# Reading the interface of a cupin minibinder

The target, a cupin from Bacteroidota: MKLIEQYQITDNGYHPFLIRDGWQVAQLNYMPEQEIGNIDKLDIHHLTDEVFILLKGKAVLISAEINRIDVQFEVEVMRPNIIYNIPVNTWHNIAMSTDCEIIIVEKSNTHEGDFEFFPLSDEKKEEMEALVREVCNL

The starting design, an 89-residue minibinder: NDDDDDDAGLTPAQKAARQRALKIEYRQFHLEQLAYALVRAQVNGGSEINIREIKRQMQRLAKAYHKLSGRAFRHAVEYNGDVYYFALV

Modelled complex:
Amino acid sequence: MKLIEQYQITDNGYHPFLIRDGWQVAQLNYMPEQEIGNIDKLDIHHLTDEVFILLKGKAVLISAEINRIDVQFEVEVMRPNIIYNIPVNTWHNIAMSTDCEIIIVEKSNTHEGDFEFFPLSDEKKEEMEALVREVCNL
Amino acid sequence: NDDDDDDAGLTPAQKAARQRALKIEYRQFHLEQLAYALVRAQVNGGSEINIREIKRQMQRLAKAYHKLSGRAFRHAVEYNGDVYYFALV
Repeated sequence: MKLIEQYQITDNGYHPFLIRDGWQVAQLNYMPEQEIGNIDKLDIHHLTDEVFILLKGKAVLISAEINRIDVQFEVEVMRPNIIYNIPVNTWHNIAMSTDCEIIIVEKSNTHEGDFEFFPLSDEKKEEMEALVREVCNL
Repeated sequence: NDDDDDDAGLTPAQKAARQRALKIEYRQFHLEQLAYALVRAQVNGGSEINIREIKRQMQRLAKAYHKLSGRAFRHAVEYNGDVYYFALV
């Protein structure tokens, strides 16, 4: 009888595979919604940090400061063996190559109600895409 | 108005309706992923703790989904040639 649990997620999409009281681990493999040309909004969580770990492929983490009149983007090309954290109250998204696989760690109750969206204007979407393309060929 | 960059020409009521729609879609998406995770765990002999927590999370999320959308969560998961049906409120 095996005491160590093992998970291998090969299908595309978002897969929460380990869920406990207070925390969960999911694997985000490529899905069309995370292709840079298809990202049209930002997400925020007010009660959880969100940890990202690149397993395969290429990814760019996108964060933003949003005030009344402006959206100011910051982009980070993910590297192997670096652990990235999106702190609570940080607008963000992630752009993925078609072979990209990511581990995500966050609070397990986040999807019940701890999320908000900021839809991007066409102008801001194009600005974000230009910044991402400048630093990474996805 | 902090929202005017993303939806020029929408009224406050239209912006609110868009946000509700996005939140409904988000909950449905995560319910579908939890349903798949549950089937995978049950078929592969996954840990009893993980199965219990997936079920608990699905019930709480289905309640939130119903409160917001007025709909029961209905979904079918195909896994290894079998089909598993869900109907949650």

Binder residues are given here by position, while labels such as F117 always mean target residues. The binder's first helix lies against Y14, P16 and the stretch from H111 to P119, and its second helix meets F17 through R20, Q24 and E112. All structures and binding outcomes come from computer models, not measurements. Each candidate is compared with the parent, the best design so far.

## Candidate 1

Q: The mutations are A to L at position 8, Q to R at 33 and A to V at 64. Position 8, in a loop, has no steady contact, 33 rests on Y14, and 64 grazes E112. What happens?

A: This candidate is expected to be a weaker binder. It docks differently, with the arginine forming a salt bridge to E116, which apparently cannot make up for the original fit.

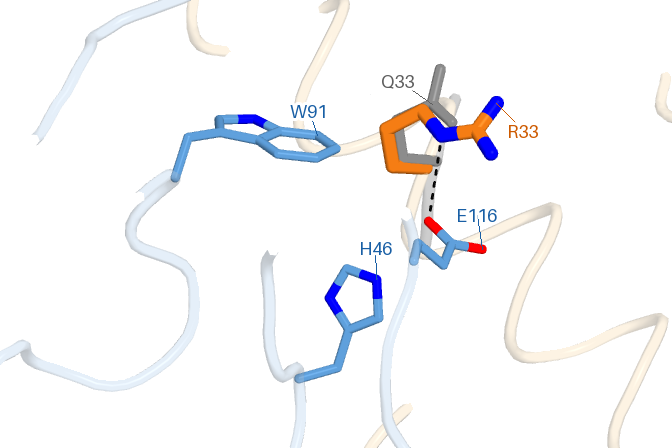
Q to R at position 33 near target H46, W91 and E116, with the old binder laid onto the new pose (old side chain gray, new orange, target residues blue). Here and below, any dashes link polar atoms that lie close in one sampled model; some don't hold up in repeat predictions, and the text doesn't count them.

## Candidate 2

Q: Take D to I at position 2, Y to F at 26 and F to I at 29. Position 2 is free. In the first helix, 26 hydrogen-bonds to H111 and packs against it, F115 and F117, while 29 touches Y14 and M31. Better or worse?

A: These mutations are predicted to impair binding greatly, and no reliable pose emerges. Losing the ring at 29 may leave a gap, but no mutation is tested alone.

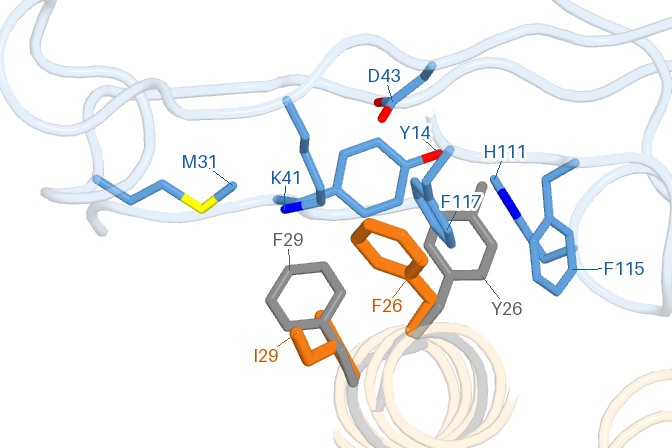
Y to F at 26 and F to I at 29, overlaid on the parent's pose near target Y14, M31, H111, F115 and F117.

## Candidate 3

Q: What follows from L to K at position 22, Y to S at 36, R to K at 40 and S to K at 47? The leucine covers F117, the tyrosine bonds to D11 and touches H15, the arginine bonds to Q8's backbone, and the serine to E5.

A: A much weaker binder is expected, with no dependable placement. Putting a charge against the nonpolar F117 is one plausible cause among several.

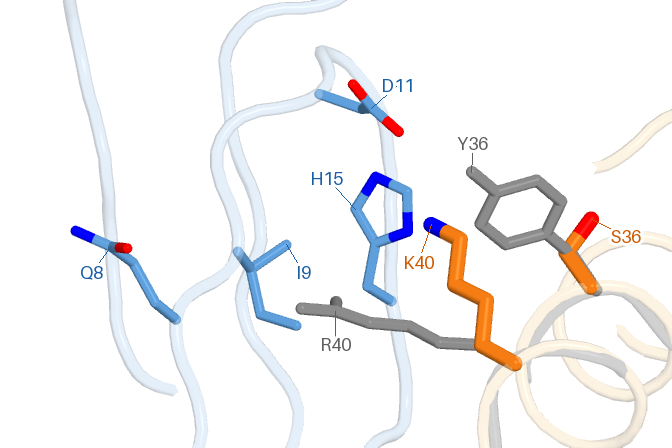
R to K at 40 and Y to S at 36, overlaid on the parent's pose near target Q8, I9, D11 and H15.

## Candidate 4

Q: A to L at position 8, which lacks a steady partner, is paired only with Q to R at 33, which rests on Y14. How does the pair fare?

A: It is predicted to impair binding. The pose shifts again and the arginine pairs with E116, so candidate 1's setback does not require its valine.

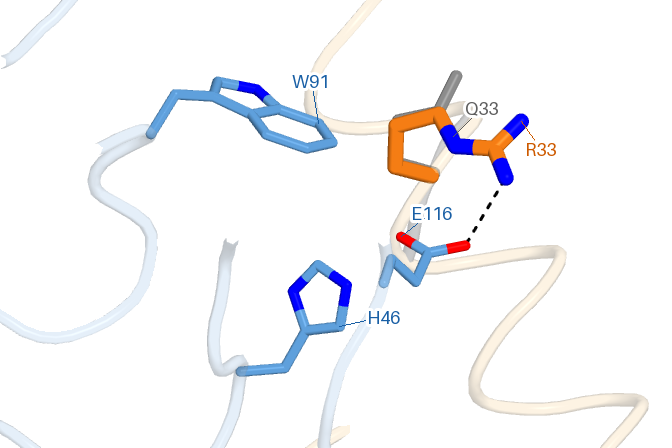
Q to R at 33 near target H46, W91 and E116, with the old binder laid onto the new pose.

## Candidate 5

Q: Consider Q to A at position 19, which bonds to F117's backbone, and Y to R at 26, which sits against H111, F115 and F117. What is the effect?

A: The candidate is expected to be a far weaker binder, and its pose is uncertain. Alanine cannot make the side-chain hydrogen bond, and arginine may suit the aromatic patch poorly.

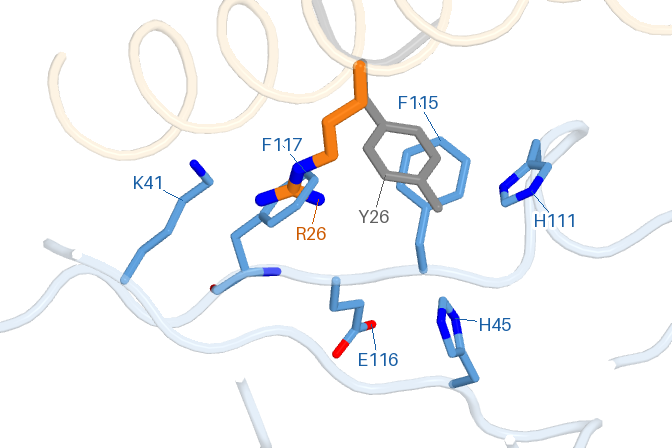
Y to R at 26, overlaid on the parent's pose near target H111, F115 and F117.

## Candidate 6

Q: S to Y at position 47 replaces a loop residue bonded to E5, and I to K at 54 replaces a second-helix residue touching I19. What results?

A: Predicted binding is heavily impaired, with no convincing pose. Tyrosine may crowd the loop, or lysine may spoil a nonpolar contact.

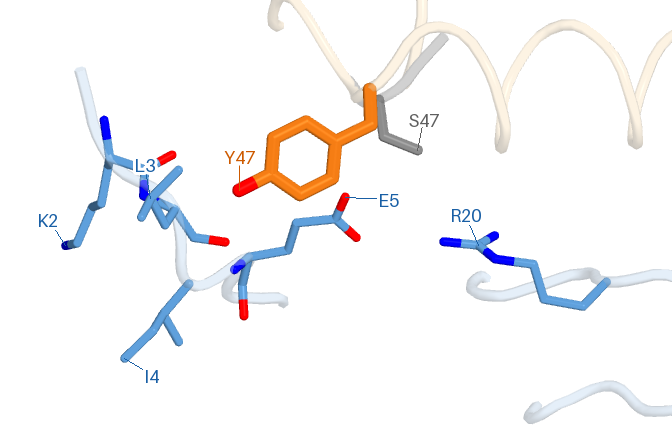
S to Y at 47, overlaid on the parent's pose near target I4, E5 and R20.

## Candidate 7

Q: Next come H to I at position 30, I to E at 49 and E to G at 53. Position 30 touches Y14 and H111, while in the second helix 49 touches R20 and 53 touches I19. How does binding respond?

A: The trio is predicted to improve binding and becomes the parent. Isoleucine keeps both partners, glutamate adds a salt bridge to R20, and glycine only brushes I19. Position 61 now reaches H111, though 26 and 36 lose some packing. The new charge pair is a likely contributor.

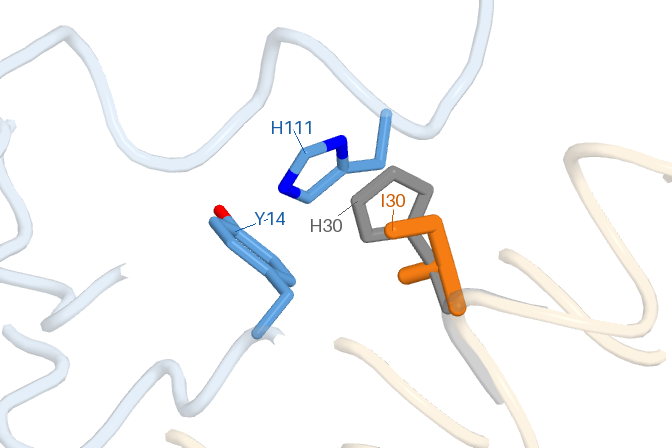
H to I at 30, with target Y14 and H111.

## Candidate 8

Q: What about D to T at position 3, a free loop site, with R to Y at 60, which forms a salt bridge with E112?

A: Expect a much weaker binder, one the model cannot place with confidence. Tyrosine cannot keep the salt bridge, but that need not be the cause.

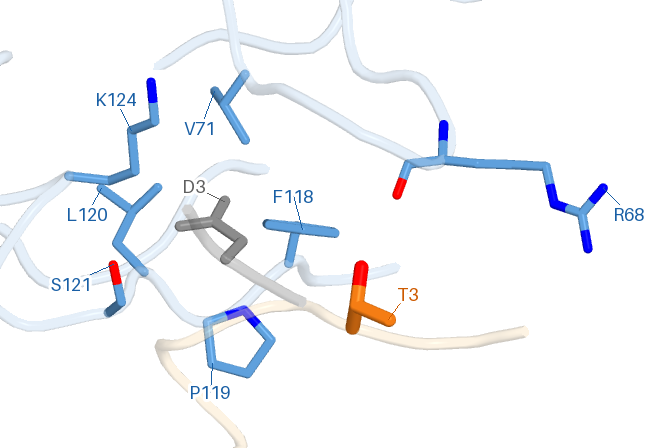
D to T at 3, overlaid on the parent's pose near target F118, P119, L120 and S121.

## Candidate 9

Q: D to Y at position 7 alters a loop residue without steady contacts. Y to H at 26 alters the ring that bonds to H111 and packs against F115 and F117. Better or worse?

A: This is expected to be a stronger binder, and both mutations carry forward. Histidine preserves those contacts, while the new tyrosine lies against F118 and P119, probably burying more nonpolar surface. Positions 19 and 22 also pick up E116 and P119, respectively.

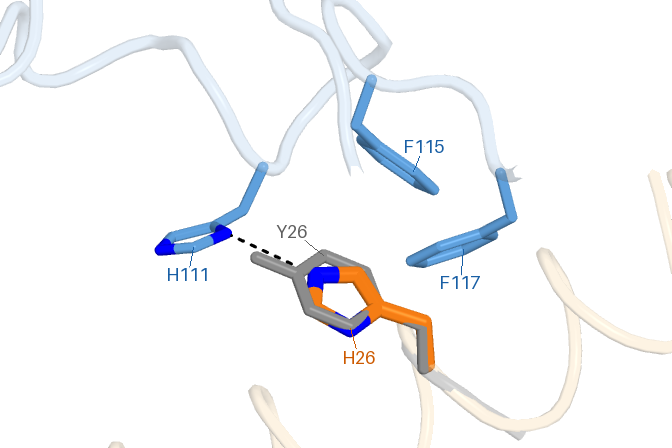
Y to H at 26, with target H111, F115 and F117.

## Candidate 10

Q: A to L at position 8 and Q to R at 33 return, with R to M at 27. Position 8 now touches I69, 33 touches Y14, and 27 touches F115 and bonds to E112's backbone. What happens?

A: The set is predicted to improve binding, giving a new parent. Arginine at 33 stays against Y14 and hydrogen-bonds to its backbone and to H15. Methionine keeps only F115, leucine has no steady partner, and 26 loses its H111 bond, while 7 extends to L120 and S121. The contrast with candidate 4 could reflect the methionine or the changed parent.

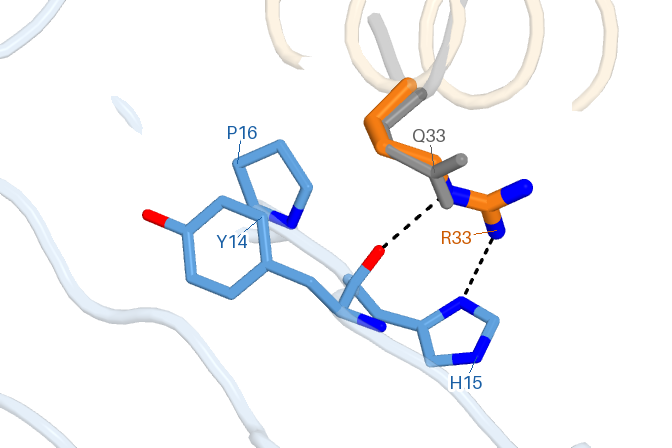
Q to R at 33, with target Y14, H15 and P16.

## Candidate 11

Q: Try L to F at position 22, which touches F117 and P119, and R to F at 60, still paired with E112. What is the effect?

A: Predicted binding is about unchanged, and the parent stays. The ring at 22 adds K41, while 60 loses contact. The effects may cancel or both be small; either way, the E112 salt bridge looks dispensable.

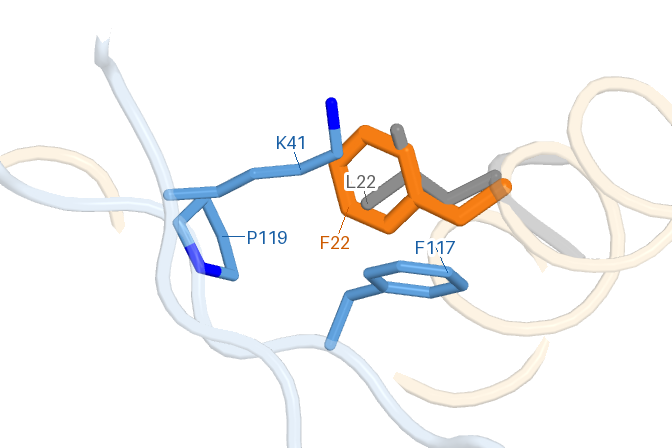
L to F at 22, with target K41, F117 and P119.

## Candidate 12

Q: The mutations are D to V at position 5, R to K at 20, Y to L at 36 and R to K at 56. The first two have no steady partners, 36 grazes D11, and 56 grazes D21. How do they fare?

A: A stronger binder is expected, and all four are kept. Lysine at 56 forms a salt bridge with D21, leucine brushes H15, and 5 and 20 remain free. Position 40 trades its Q8 bond for a salt bridge with D11, and 8 reaches P119 as 22 leaves it. Better charge pairing may explain the gain.

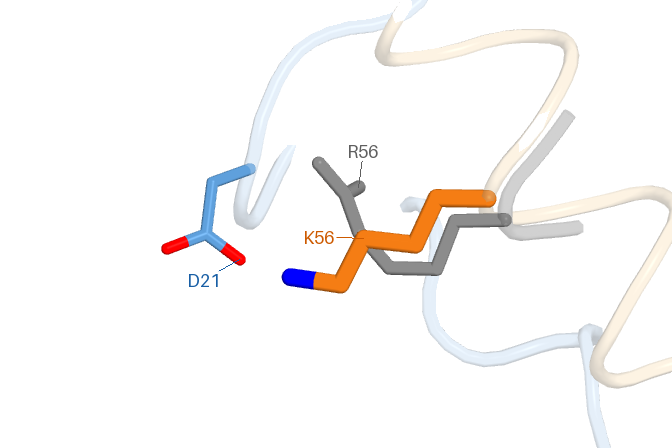
R to K at 56, with target D21.

## Candidate 13

Q: What follows from M to S at position 27, S to Y at 47 and Q to H at 57? The methionine touches F115, the serine bonds to E5, and the glutamine touches I19 and bonds to Q24 and S108's backbone.

A: They are predicted to impair binding severely. Positions 27 and 47 lose contact, and histidine lands on L47 and V88 instead. The lost hydrogen bonds probably contribute.

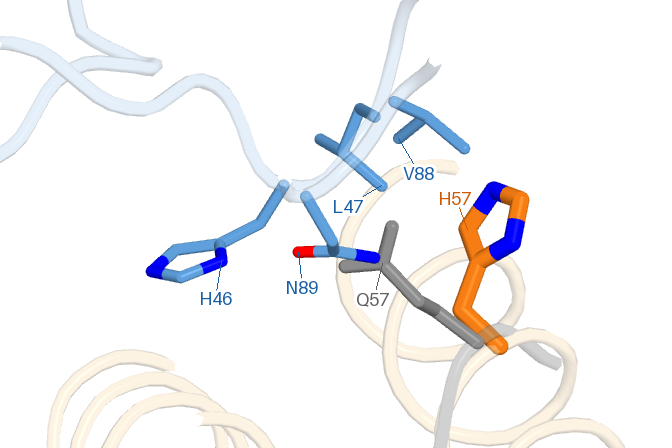
Q to H at 57 near target L47 and V88, with the old binder laid onto the new pose.

## Candidate 14

Q: Take Y to D at position 7, H to Y at 26, I to M at 30 and A to K at 64. Position 7 packs and hydrogen-bonds along F118, P119 and S121; 26 touches F115 and F117, 30 touches Y14, and 64 touches E112. What results?

A: This is expected to be a far weaker binder. It docks differently, with 26 against E65 through N67, 30 against I44, N89 and W91, and 7 and 64 free. Losing the loop tyrosine may help dislodge it.

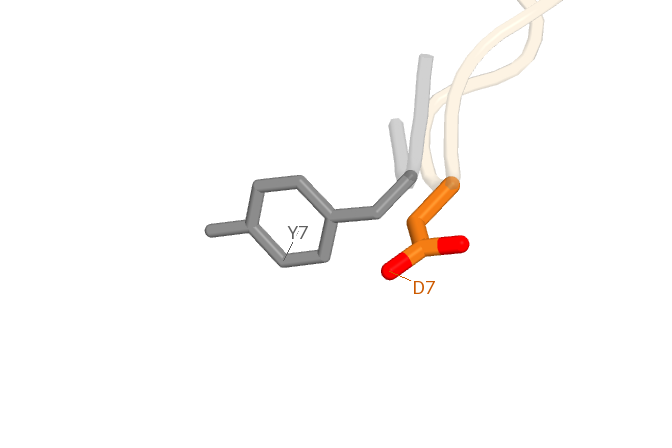
Y to D at 7, with the old binder laid onto the new pose and no target residue close enough to draw.

## Candidate 15

Q: Y to D at position 7 comes with K to R at 20 and R to Q at 33. Position 7 holds F118, P119 and S121, 20 is free, and 33 engages Y14 through P16. Better or worse?

A: These reversions are predicted to impair binding. Aspartate makes no steady contact, 20 stays free, and glutamine keeps only its packing with Y14. Gains at 23, 30 and 60 do not compensate, suggesting that 7, 33 or both matter.

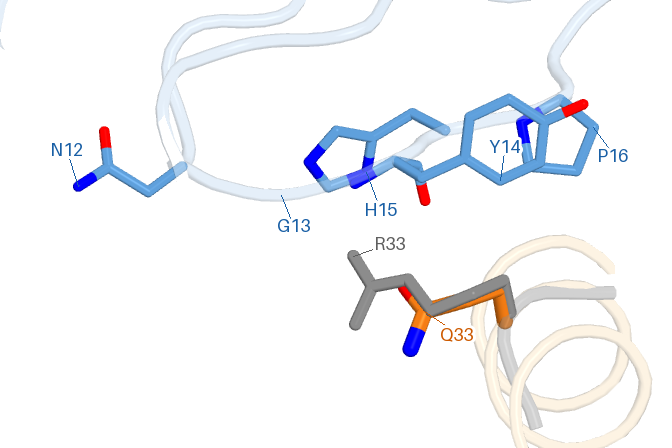
R to Q at 33, with target Y14, H15 and P16.

## Candidate 16

Q: What happens with L to F at position 22, against F117, and A to Y at 64, against E112?

A: The candidate is expected to bind about as well as the parent, which stays. Phenylalanine adds K41 and P119, and tyrosine adds G113, so more contact need not mean stronger predicted binding.

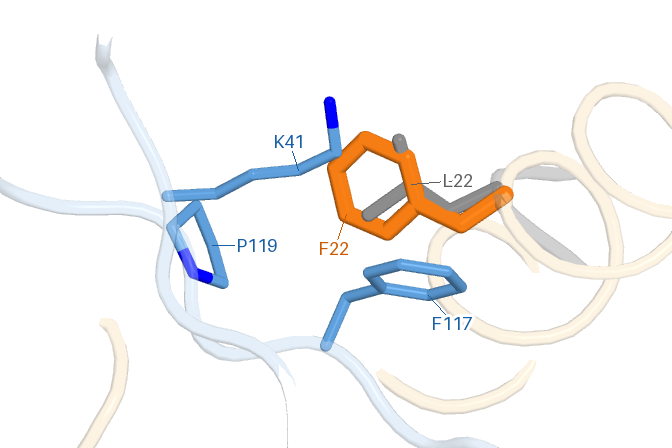
L to F at 22, with target K41, F117 and P119.

## Candidate 17

Q: Consider H to L at position 26, E to Y at 49, N to W at 50 and A to R at 64. Position 26 touches F115 and F117, 49 pairs with R20, and 64 touches E112. Position 50 touches L18 and bonds to R20 and the backbones of F17 and I19. What is the effect?

A: Binding is predicted to be greatly impaired. In a different pose, 26 meets E65 and I66, 49 grazes K107, 50 meets L47, G113 and D114, and 64 is free. Bulky rings probably cannot reproduce the polar network around R20.

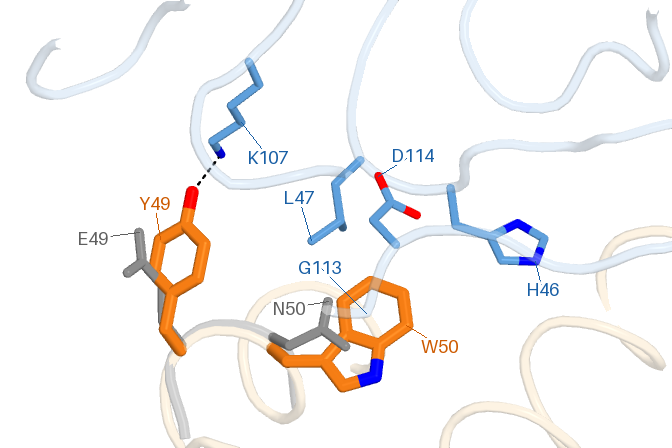
N to W at 50 and E to Y at 49 near target L47, K107, G113 and D114, with the old binder laid onto the new pose.

## What this target wants

The best design is candidate 12, which accumulates the mutations of candidates 7, 9, 10 and 12. It is expected to be a far stronger binder than the start, with a confidently modelled interface.

Its sequence: NDDDVDYLGLTPAQKAARQKALKIEHMQFILERLALALVRAQVNGGSEENIRGIKKQMQRLAKAYHKLSGRAFRHAVEYNGDVYYFALV

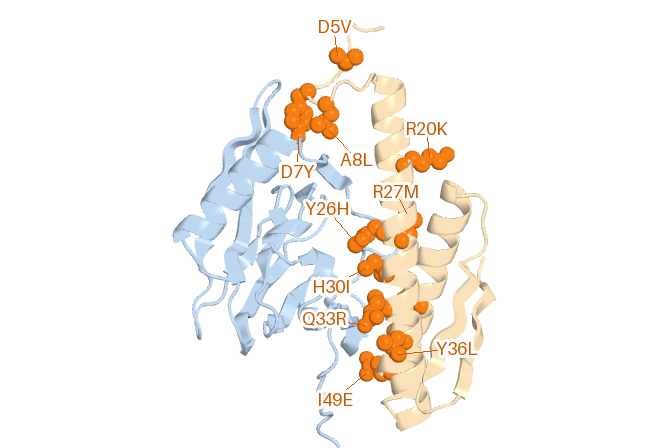
The final complex, with the target pale blue, the binder pale orange and side chains that differ from the start as orange spheres.

The predictions favor nonpolar and ring-shaped side chains against the target's aromatic residues: Y at position 7 along F118 to S121, L or F at 22, H at 26 and M at 27 over F115 and F117, and F at 29 and I at 30 against Y14. In this setting, R at 33 adds hydrogen bonds to Y14 and H15.

They also favor complementary charges, with R at 40 facing D11, E at 49 facing R20 and K at 56 facing D21. Keep the hydrogen-bonding Q at 19, S at 47, N at 50 and Q at 57, and the nonpolar I at 54.

Candidates with charges at 22, 26, 54 or 64, or bulky rings at 47, 49 or 50, all have much weaker predicted binding. These are best avoided, though every candidate combines mutations, so the blame for any one remains an inference.